# Swapping side chains on a minibinder for a Paenibacillus zinc regulator

The starting design was a 64-residue minibinder with two helices, and modelling gave it no settled position on its target, the zinc-specific metallo-regulatory protein from Paenibacillus. All structures and binding outcomes here were computed, and none was measured.

Target sequence: MYLEKRGREEMENLAESIISGMETEGLRITVQRRLIAELFSSSAGFVLPRQVHTHISRHIPGVSYDTVYRNLRLLVQINLLEQFDFPDGVRFKLRCGPDHHHHHFICQSCHMTYPLDFCPVDQGIQPPDGFVIRSHKFEIYGLCGDCSREPKED

Starting binder: SRRERFLKELKDLAFDSFVALMDTARRAEEYGFSQKVVNRARDAAKAVMREFRKLIREVEKELQ

The two are predicted to dock like this:
């Protein structure tokens, strides 16, 4: 089970790891990118794009929406973040572990994510001959153990 | 106050709308639409933001 709560030392180490990942992929470490790394290292669940904008705005007033969105998309493209599509908008989460894709169980009540030790592509799903897999998404939505035992609130 | 909350909600809506429109343009590119179509979608996002910015300024003036 991946850790959903982090201590201060773990958050500082995770932020440094995210920054190192950006450097490895050729990104300069701007103030904005450092602030993004800090936010995601301290976040236990999904992060909304406007939460990122709010966090950056505290230090860089006037940061544009386009700049925030472009940075989030860059981090998804280099596999440091993962984008999830919900009916009410997109959300982002730090990818877990080394530079492998991860699949998740997502609790619809508390929005916590739990890694699934299963990938349908690794389990042998093959595209037609001559097709190349570039990416895939696989997640399961439901209720975690704690939420399935508690009365639902809207 | 309700009027101050409305301004906050309006700013949130503006940002969420921009992200949705830009993500739509990204998907159009992924799906293989021409750069002309993709650029038109990006231009729409920018136009919407210009109008939101104007509206937000007008609301801010009335709250002063």
């Amino acid at each position: 089970m991946y850790l959903e709560k982090r201590g201060r030392e773990e958050m500082e180490n995770l932020a440094e790891s995210i920054i190192s990942g950006m450097e490895t992929e050729g990104l300069r470490i701007t103030v904005q990118r450092r602030l993004i790394a800090e936010l995601f290292s301290s976040s236990a669940g999904f992060v909304l794009p406007r939460q990122v904008h709010t966090h950056i705005s505290r230090h860089i007033p006037g940061v544009s929406y386009d700049t925030v969105y472009r940075n989030l998309r860059l981090l998804v493209q280099i596999n440091l973040l993962e984008q999830f599509d919900f009916p009410d908008g997109v959300r982002f989460k730090l990818r877990c572990g080394p530079d492998h894709h991860h699949h998740h169980f997502i609790c619809q009540s508390c929005h916590m994510t739990y890694p699934l030790d299963f990938c349908p592509v690794d389990q042998g799903i093959q595209p037609p001959d001559g097709f190349v897999i570039r990416s895939h998404k696989f997640e399961i939505y439901g209720l975690c153990g704690d939420c399935s035992r508690e009365p639902k609130e809207d | 106050s309700r009027r101050e909350r409305f301004l906050k909600e309006l700013k949130d809506l503006a940002f969420d709308s921009f992200v949705a429109l830009m993500d739509t343009a990204r998907r159009a590119e992924e799906y293989g639409f021409s750069q002309k179509v993709v650029n038109r979608a990006r231009d729409a996002a920018k136009a919407v933001m210009r109008e939101f910015r104007k509206l937000i300024r007008e609301v801010e003036k009335e709250l002063q």

Each step was built on the best design so far and compared with it. Swaps always refer to the binder, and target residues are identified as such.

## Step 1: A14->L, F18->Q

Both swaps were in helix 1, where the old residues had no contacts that could be assigned. According to the structural model, the pair decreased binding, so the starting design stayed. The variant also lacked a reliable pose, leaving no contacts to explain the drop.

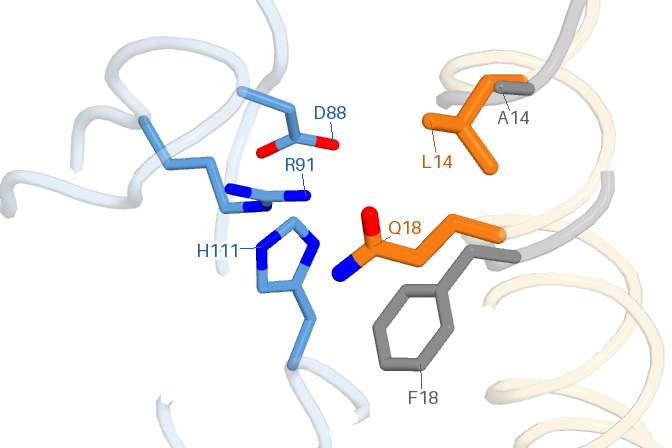
F18->Q and A14->L near target D88, R91 and H111, with the old binder laid onto the new pose, old side chains in gray, new ones in orange and target residues in blue. Dashes in these pictures mark polar contacts in a single prediction; the description keeps to bonds found in a majority of the models.

## Step 2: F18->Y, V19->M, R26->Y

These swaps added a hydroxyl, lengthened a hydrophobic side chain and removed a positive charge along helix 1, again with the old contacts unknown. On evaluation, this binder was predicted to bind more weakly than the start and was dropped. Its placement was too uncertain to say why.

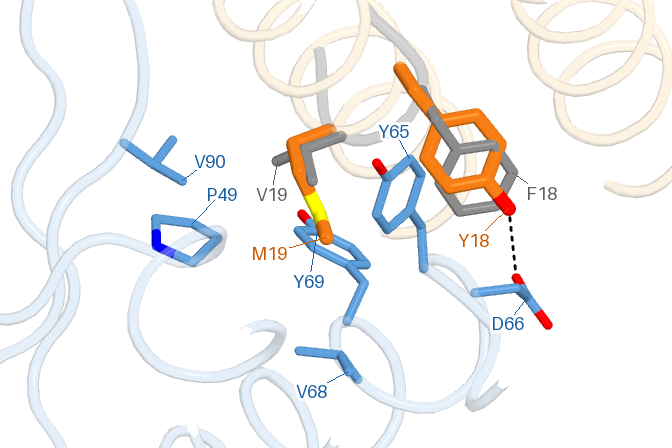
V19->M and F18->Y beside target P49, Y65, D66 and Y69.

## Step 3: D23->E, R53->K

Each helix received a swap that preserved charge, and neither old residue had a known partner. With both adopted, the target was expected to be held far more tightly, and this became the best design so far.

The binder now had a well-defined pose. Its E23 hydrogen-bonded to target Y69 and Q83 and rested against target Y69 and V90, despite the negative charge of target D85 nearby. In helix 2, K53 lay against target Y65. Glutamate's extra methylene may have brought the carboxylate within reach of its partners, but neither swap was tested alone.

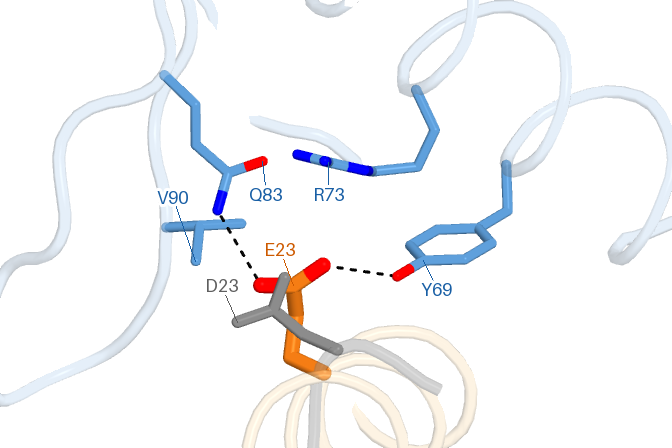
D23->E with target Y69, R73, Q83 and V90.

## Step 4: F18->Y, E23->V

Binder F18 had been nestled against target Y65, D66 and Y69, while E23 bonded to target Y69 and Q83. When the swaps were introduced, the modelled complex was far weaker, and they were discarded. No dependable pose remained. Valine's side chain cannot form hydrogen bonds, which is a plausible cause, although the new hydroxyl at 18 may also have mattered.

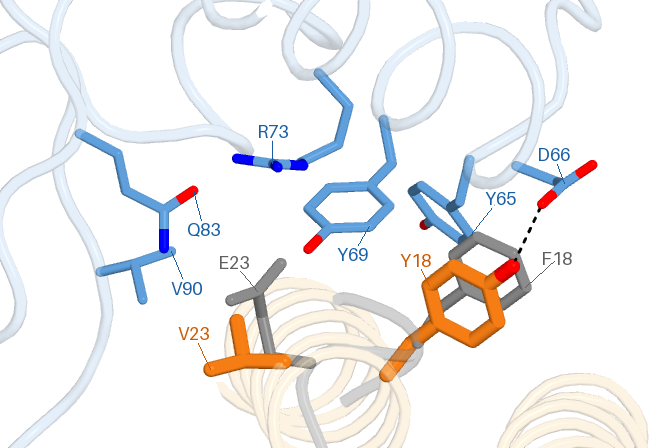
E23->V and F18->Y with target Y65, D66, Y69 and Q83.

## Step 5: V19->Y, M22->D

In helix 1, V19 had touched target P49 and Y69, and M22 had leaned on the same tyrosine. Per the model, these swaps probably impaired recognition severely, and neither was kept. The binder could no longer be placed with confidence. Aspartate would be expected to cover an aromatic ring poorly compared with methionine, and shedding its water is costly.

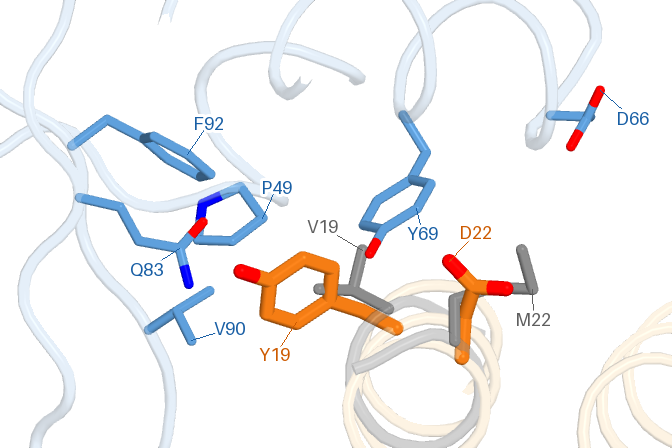
V19->Y and M22->D laid onto the earlier pose, near target P49, D66, Y69 and F92.

## Step 6: F18->L, E23->R, R26->K

Binder F18 and E23 had both contacted target Y69, and R26 had sat against the similarly charged target R73. Once the swaps were made, the binder was predicted to grip far more loosely than the best design so far, and it was set aside. Its pose was unresolved. Arginine cannot accept hydrogen bonds as glutamate does, and leucine offers less flat surface than phenylalanine, so either could have contributed.

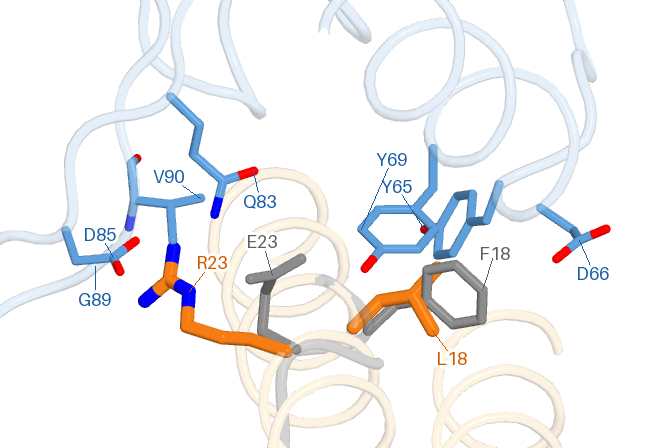
E23->R and F18->L laid onto the earlier pose, near target Y65, Y69, Q83 and D85.

## Step 7: V19->E, I56->M

Binder V19 had met target P49 and Y69, whereas I56 in helix 2 only grazed target Y65. The structural model indicated that the pair greatly decreased binding, so both were left behind. No clear pose emerged. A carboxylate facing a largely nonpolar patch seems the likelier problem, given how peripheral I56 was.

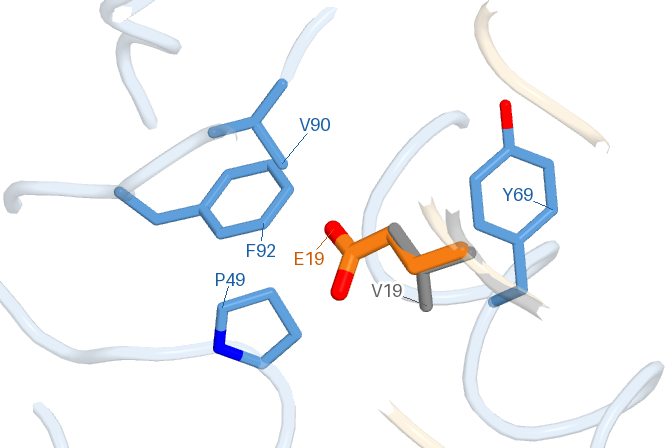
V19->E laid onto the earlier pose, with target P49, Y69, V90 and F92.

## Step 8: R2->E, D12->E, R26->H

Along helix 1, R2 had no lasting contact, D12 touched target R50, and R26 touched target R73. When evaluated, this binder was predicted to bind more weakly than the best design so far, and it was not retained.

Binder E12 added a salt bridge to target R50, H26 hydrogen-bonded to target R73, and binder R27 paired with target D85. E2 stayed out of the interface. These contacts look favorable and do not account for the decline.

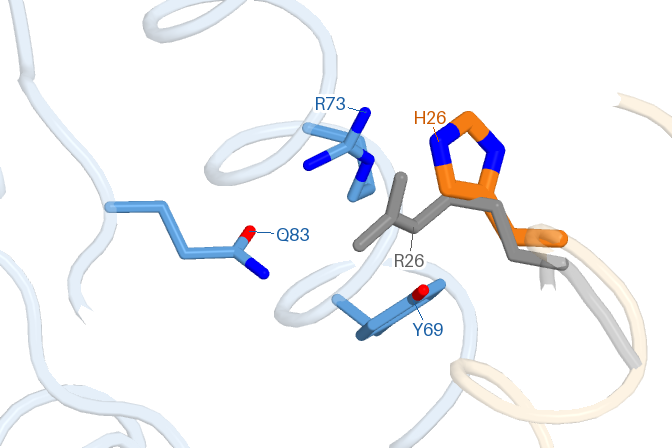
R26->H with target Y69, R73 and Q83.

## Step 9: F15->Y, K53->F

F15 in helix 1 had been tucked among target P49, R50, H53, Y65 and V68, and binder K53 had flanked target Y65. With these swaps in place, the predicted hold on the target was far weaker, and they were dropped. The pose became uncertain. The snug site around F15 may have offered a hydroxyl neither room nor a partner, though the ring at 53 could share the blame.

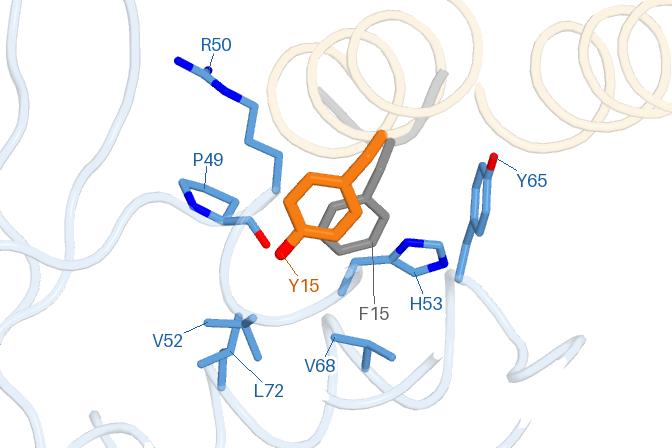
F15->Y laid onto the earlier pose, among target P49, R50, H53, Y65 and V68.

## Step 10: D12->F, F15->V, M22->F

Binder D12 had bordered target R50, F15 had filled the site between target P49 and Y65, and M22 had covered target Y69. Introducing all three gave a far weaker computed complex, so none went forward. There was no trustworthy pose. Valine was perhaps too small to stand in for the ring at 15, and the new rings elsewhere evidently did not rescue the design.

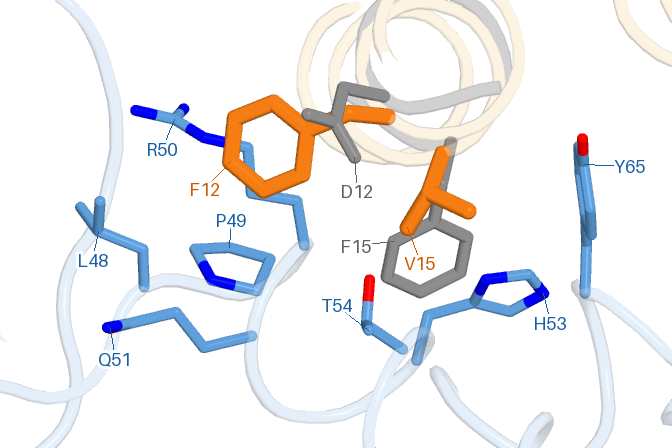
F15->V and D12->F laid onto the earlier pose, near target P49, R50, H53 and Y65.

## Step 11: F15->Q, R26->K

Here an amide replaced the binder ring next to target P49, H53 and V68, and lysine replaced the arginine facing target R73. By the model's estimate, recognition was probably much impaired, and the variant was rejected. It found no convincing position. As lysine kept the charge at 26, the loss of hydrophobic packing at 15 is the more natural suspect.

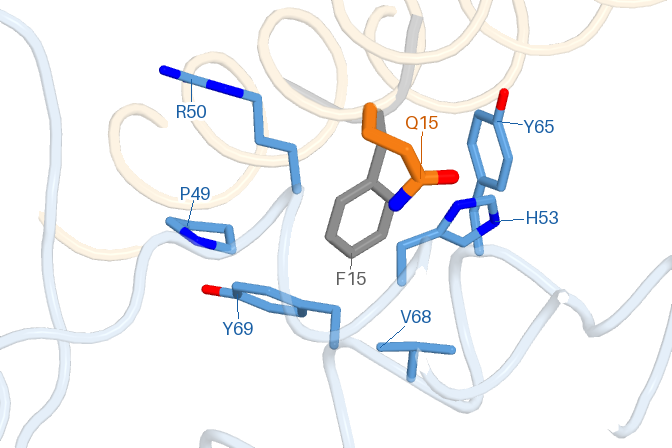
F15->Q laid onto the earlier pose, among target P49, H53, Y65 and V68.

## Step 12: A14->E, F18->Q

Binder A14 had fitted against target Y65, and F18, a turn along, had spanned target Y65, D66 and Y69. After both swaps, the expected grip was far looser, and the best design so far stood. The new contacts could not be read reliably. Polar side chains probably made a poor surface for the target's tyrosines, and glutamate may also have been too large.

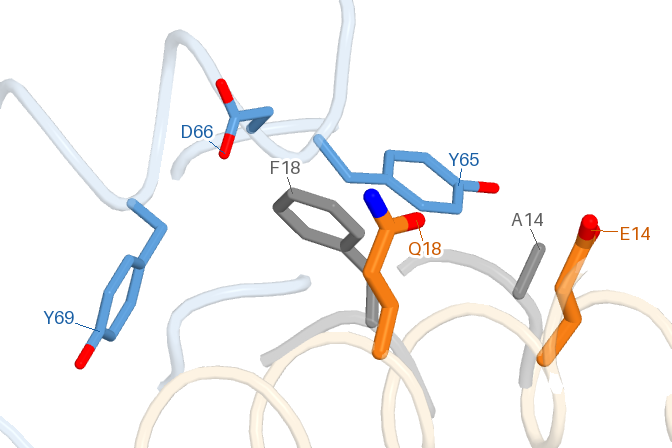
F18->Q and A14->E with target Y65, D66 and Y69.

## Step 13: D12->E, V19->F, R26->H

Previously, binder D12 touched target R50, V19 touched target P49 and Y69, and R26 touched target R73. According to the structural model, the swaps left binding about the same, so they were not carried forward.

Binder F19 kept valine's partners and also reached target L72, V90 and F92. E12 stayed against target R50, and H26 hydrogen-bonded to target R73. Binder E23 and R27 gained salt bridges to target R73 and D85, respectively, and M22 gained a backbone hydrogen bond with target Y69. However, binder F18 lost contact with that tyrosine. The ring at 19 apparently fitted, but the extra contacts brought no net predicted gain.

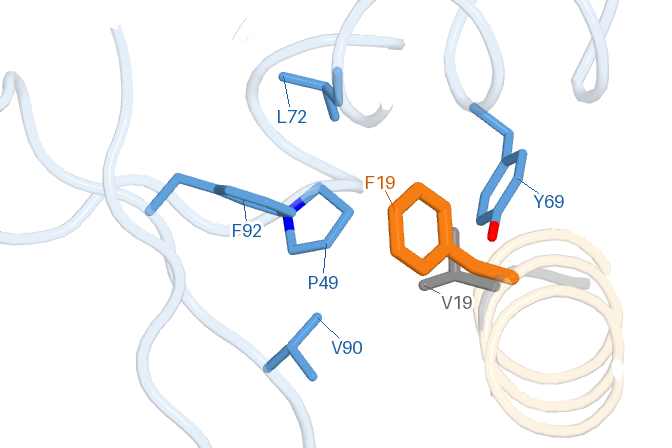
V19->F with target P49, Y69, L72, V90 and F92.

## Step 14: D12->E, A47->F, M49->E

Binder D12 had rested on target R50. In helix 2, A47 had no consistent partner and M49 lay against target Y65. On evaluation, this binder was predicted to bind far more strongly, and it became the best design so far with all three swaps.

Binder E49 still lay against target Y65 and now hydrogen-bonded to its backbone. E12 remained on target R50, and F47 made no steady contact. Binder D16 and K53 also gained hydrogen bonds to the backbones of target R50 and V63, respectively. Backbone groups move little, so these bonds may have seated both helices more precisely. E49 is an appealing explanation, but its effect was not isolated.

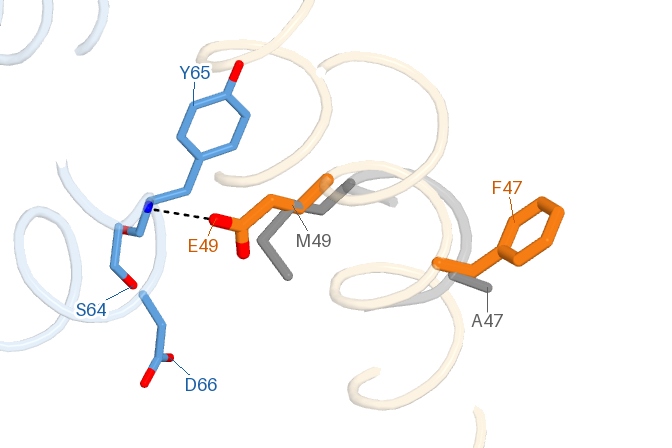
M49->E and A47->F with target S64, Y65 and D66.

## Step 15: E12->N, E49->L

These swaps removed two binder carboxylates, one beside target R50 and one bonded to the backbone of target Y65. The target was predicted to be held far more weakly, so both glutamates stayed.

N12 and L49 touched the same partners, but the backbone bond from 49 was gone. Binder D16 lost its packing and backbone bond with target R50, and A14 lost target Y65, although F15 picked up target R50. Together with the earlier methionine, leucine suggests that hydrophobic contact alone is less useful at 49, though N12 may have unsettled helix 1.

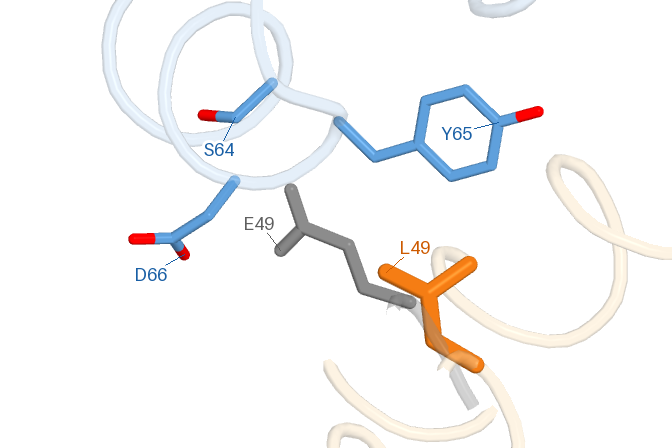
E49->L with target S64, Y65 and D66.

## Step 16: E12->P, K53->N

Binder E12 had adjoined target R50, while K53 ran along target Y65 to bond with the backbone of target V63. When the pair was introduced, the modelled complex was weaker, and it was not kept.

P12 still touched target R50, but N53 lost the bond and only brushed target Y65. Binder F15 gained contact with target Y69, and R27 formed a salt bridge with target D85. Asparagine was probably too short, and proline may have strained helix 1.

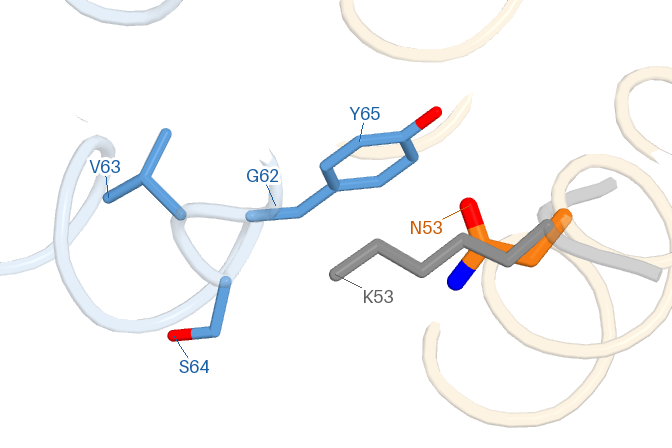
K53->N with target G62, V63, S64 and Y65.

## Step 17: F18->Y, R26->Q, K53->W

Binder F18 had contacted target Y65, D66 and Y69, R26 had met target R73, and K53 had engaged target V63 and Y65. Per the model, the swaps probably impaired recognition greatly, and they were discarded.

Y18 kept its packing and added a hydrogen bond to target D66. Q26 only skimmed target Y69 and R73, and W53 lay on target Y65 without the bond to target V63. The losses at 26 and 53 may explain the result, although every variant carrying Y18 fared poorly.

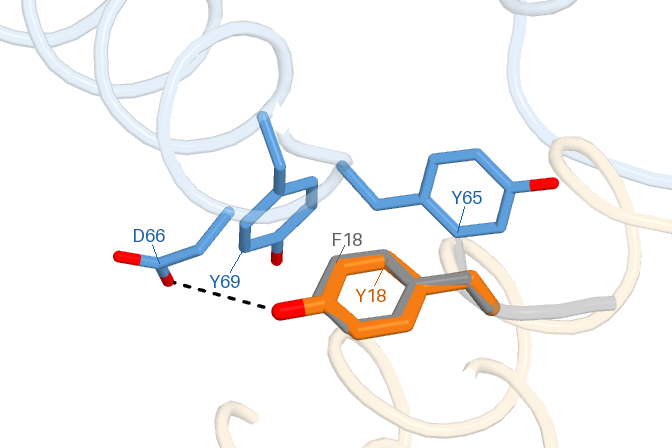
F18->Y with target Y65, D66 and Y69.

## The best design and what the target wants

The design from step 14 ranked highest, with far stronger predicted binding than the start and a confidently modelled interface. It carried D12->E, D23->E, A47->F, M49->E and R53->K.

Final binder: SRRERFLKELKELAFDSFVALMETARRAEEYGFSQKVVNRARDAAKFVEREFKKLIREVEKELQ

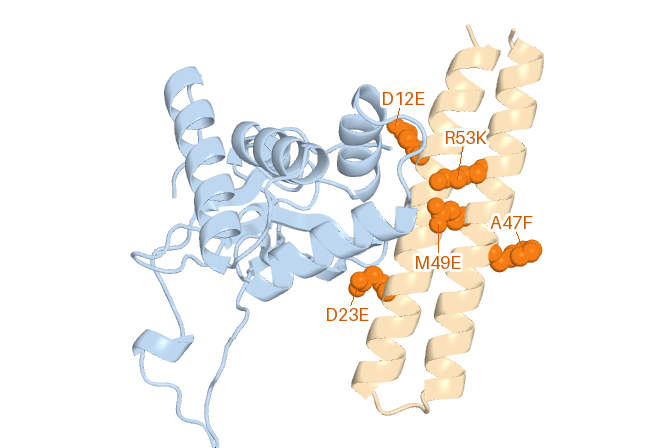
The whole final complex, with the target in pale blue, the binder in pale orange and side chains that differ from the start as orange spheres.

The predictions favor a nonpolar face on helix 1 against target P49, Y65 and Y69: a small alanine at 14, phenylalanines at 15 and 18, valine or possibly phenylalanine at 19, and methionine at 22. Around it, they favor polar side chains with the reach to form specific bonds. These are D16 to target R50, E23 to target Y69 and Q83, and, on helix 2, E49 and K53 to the backbones of target Y65 and V63. The case for binder E12, R26 and F47 is less clear.

Because swaps always came in groups, each preference is an inference. With that caveat, the predictions argue against polar or charged groups on the nonpolar face, smaller side chains at 15 or 18, and replacements that give up the hydrogen bonds at 23, 49 or 53.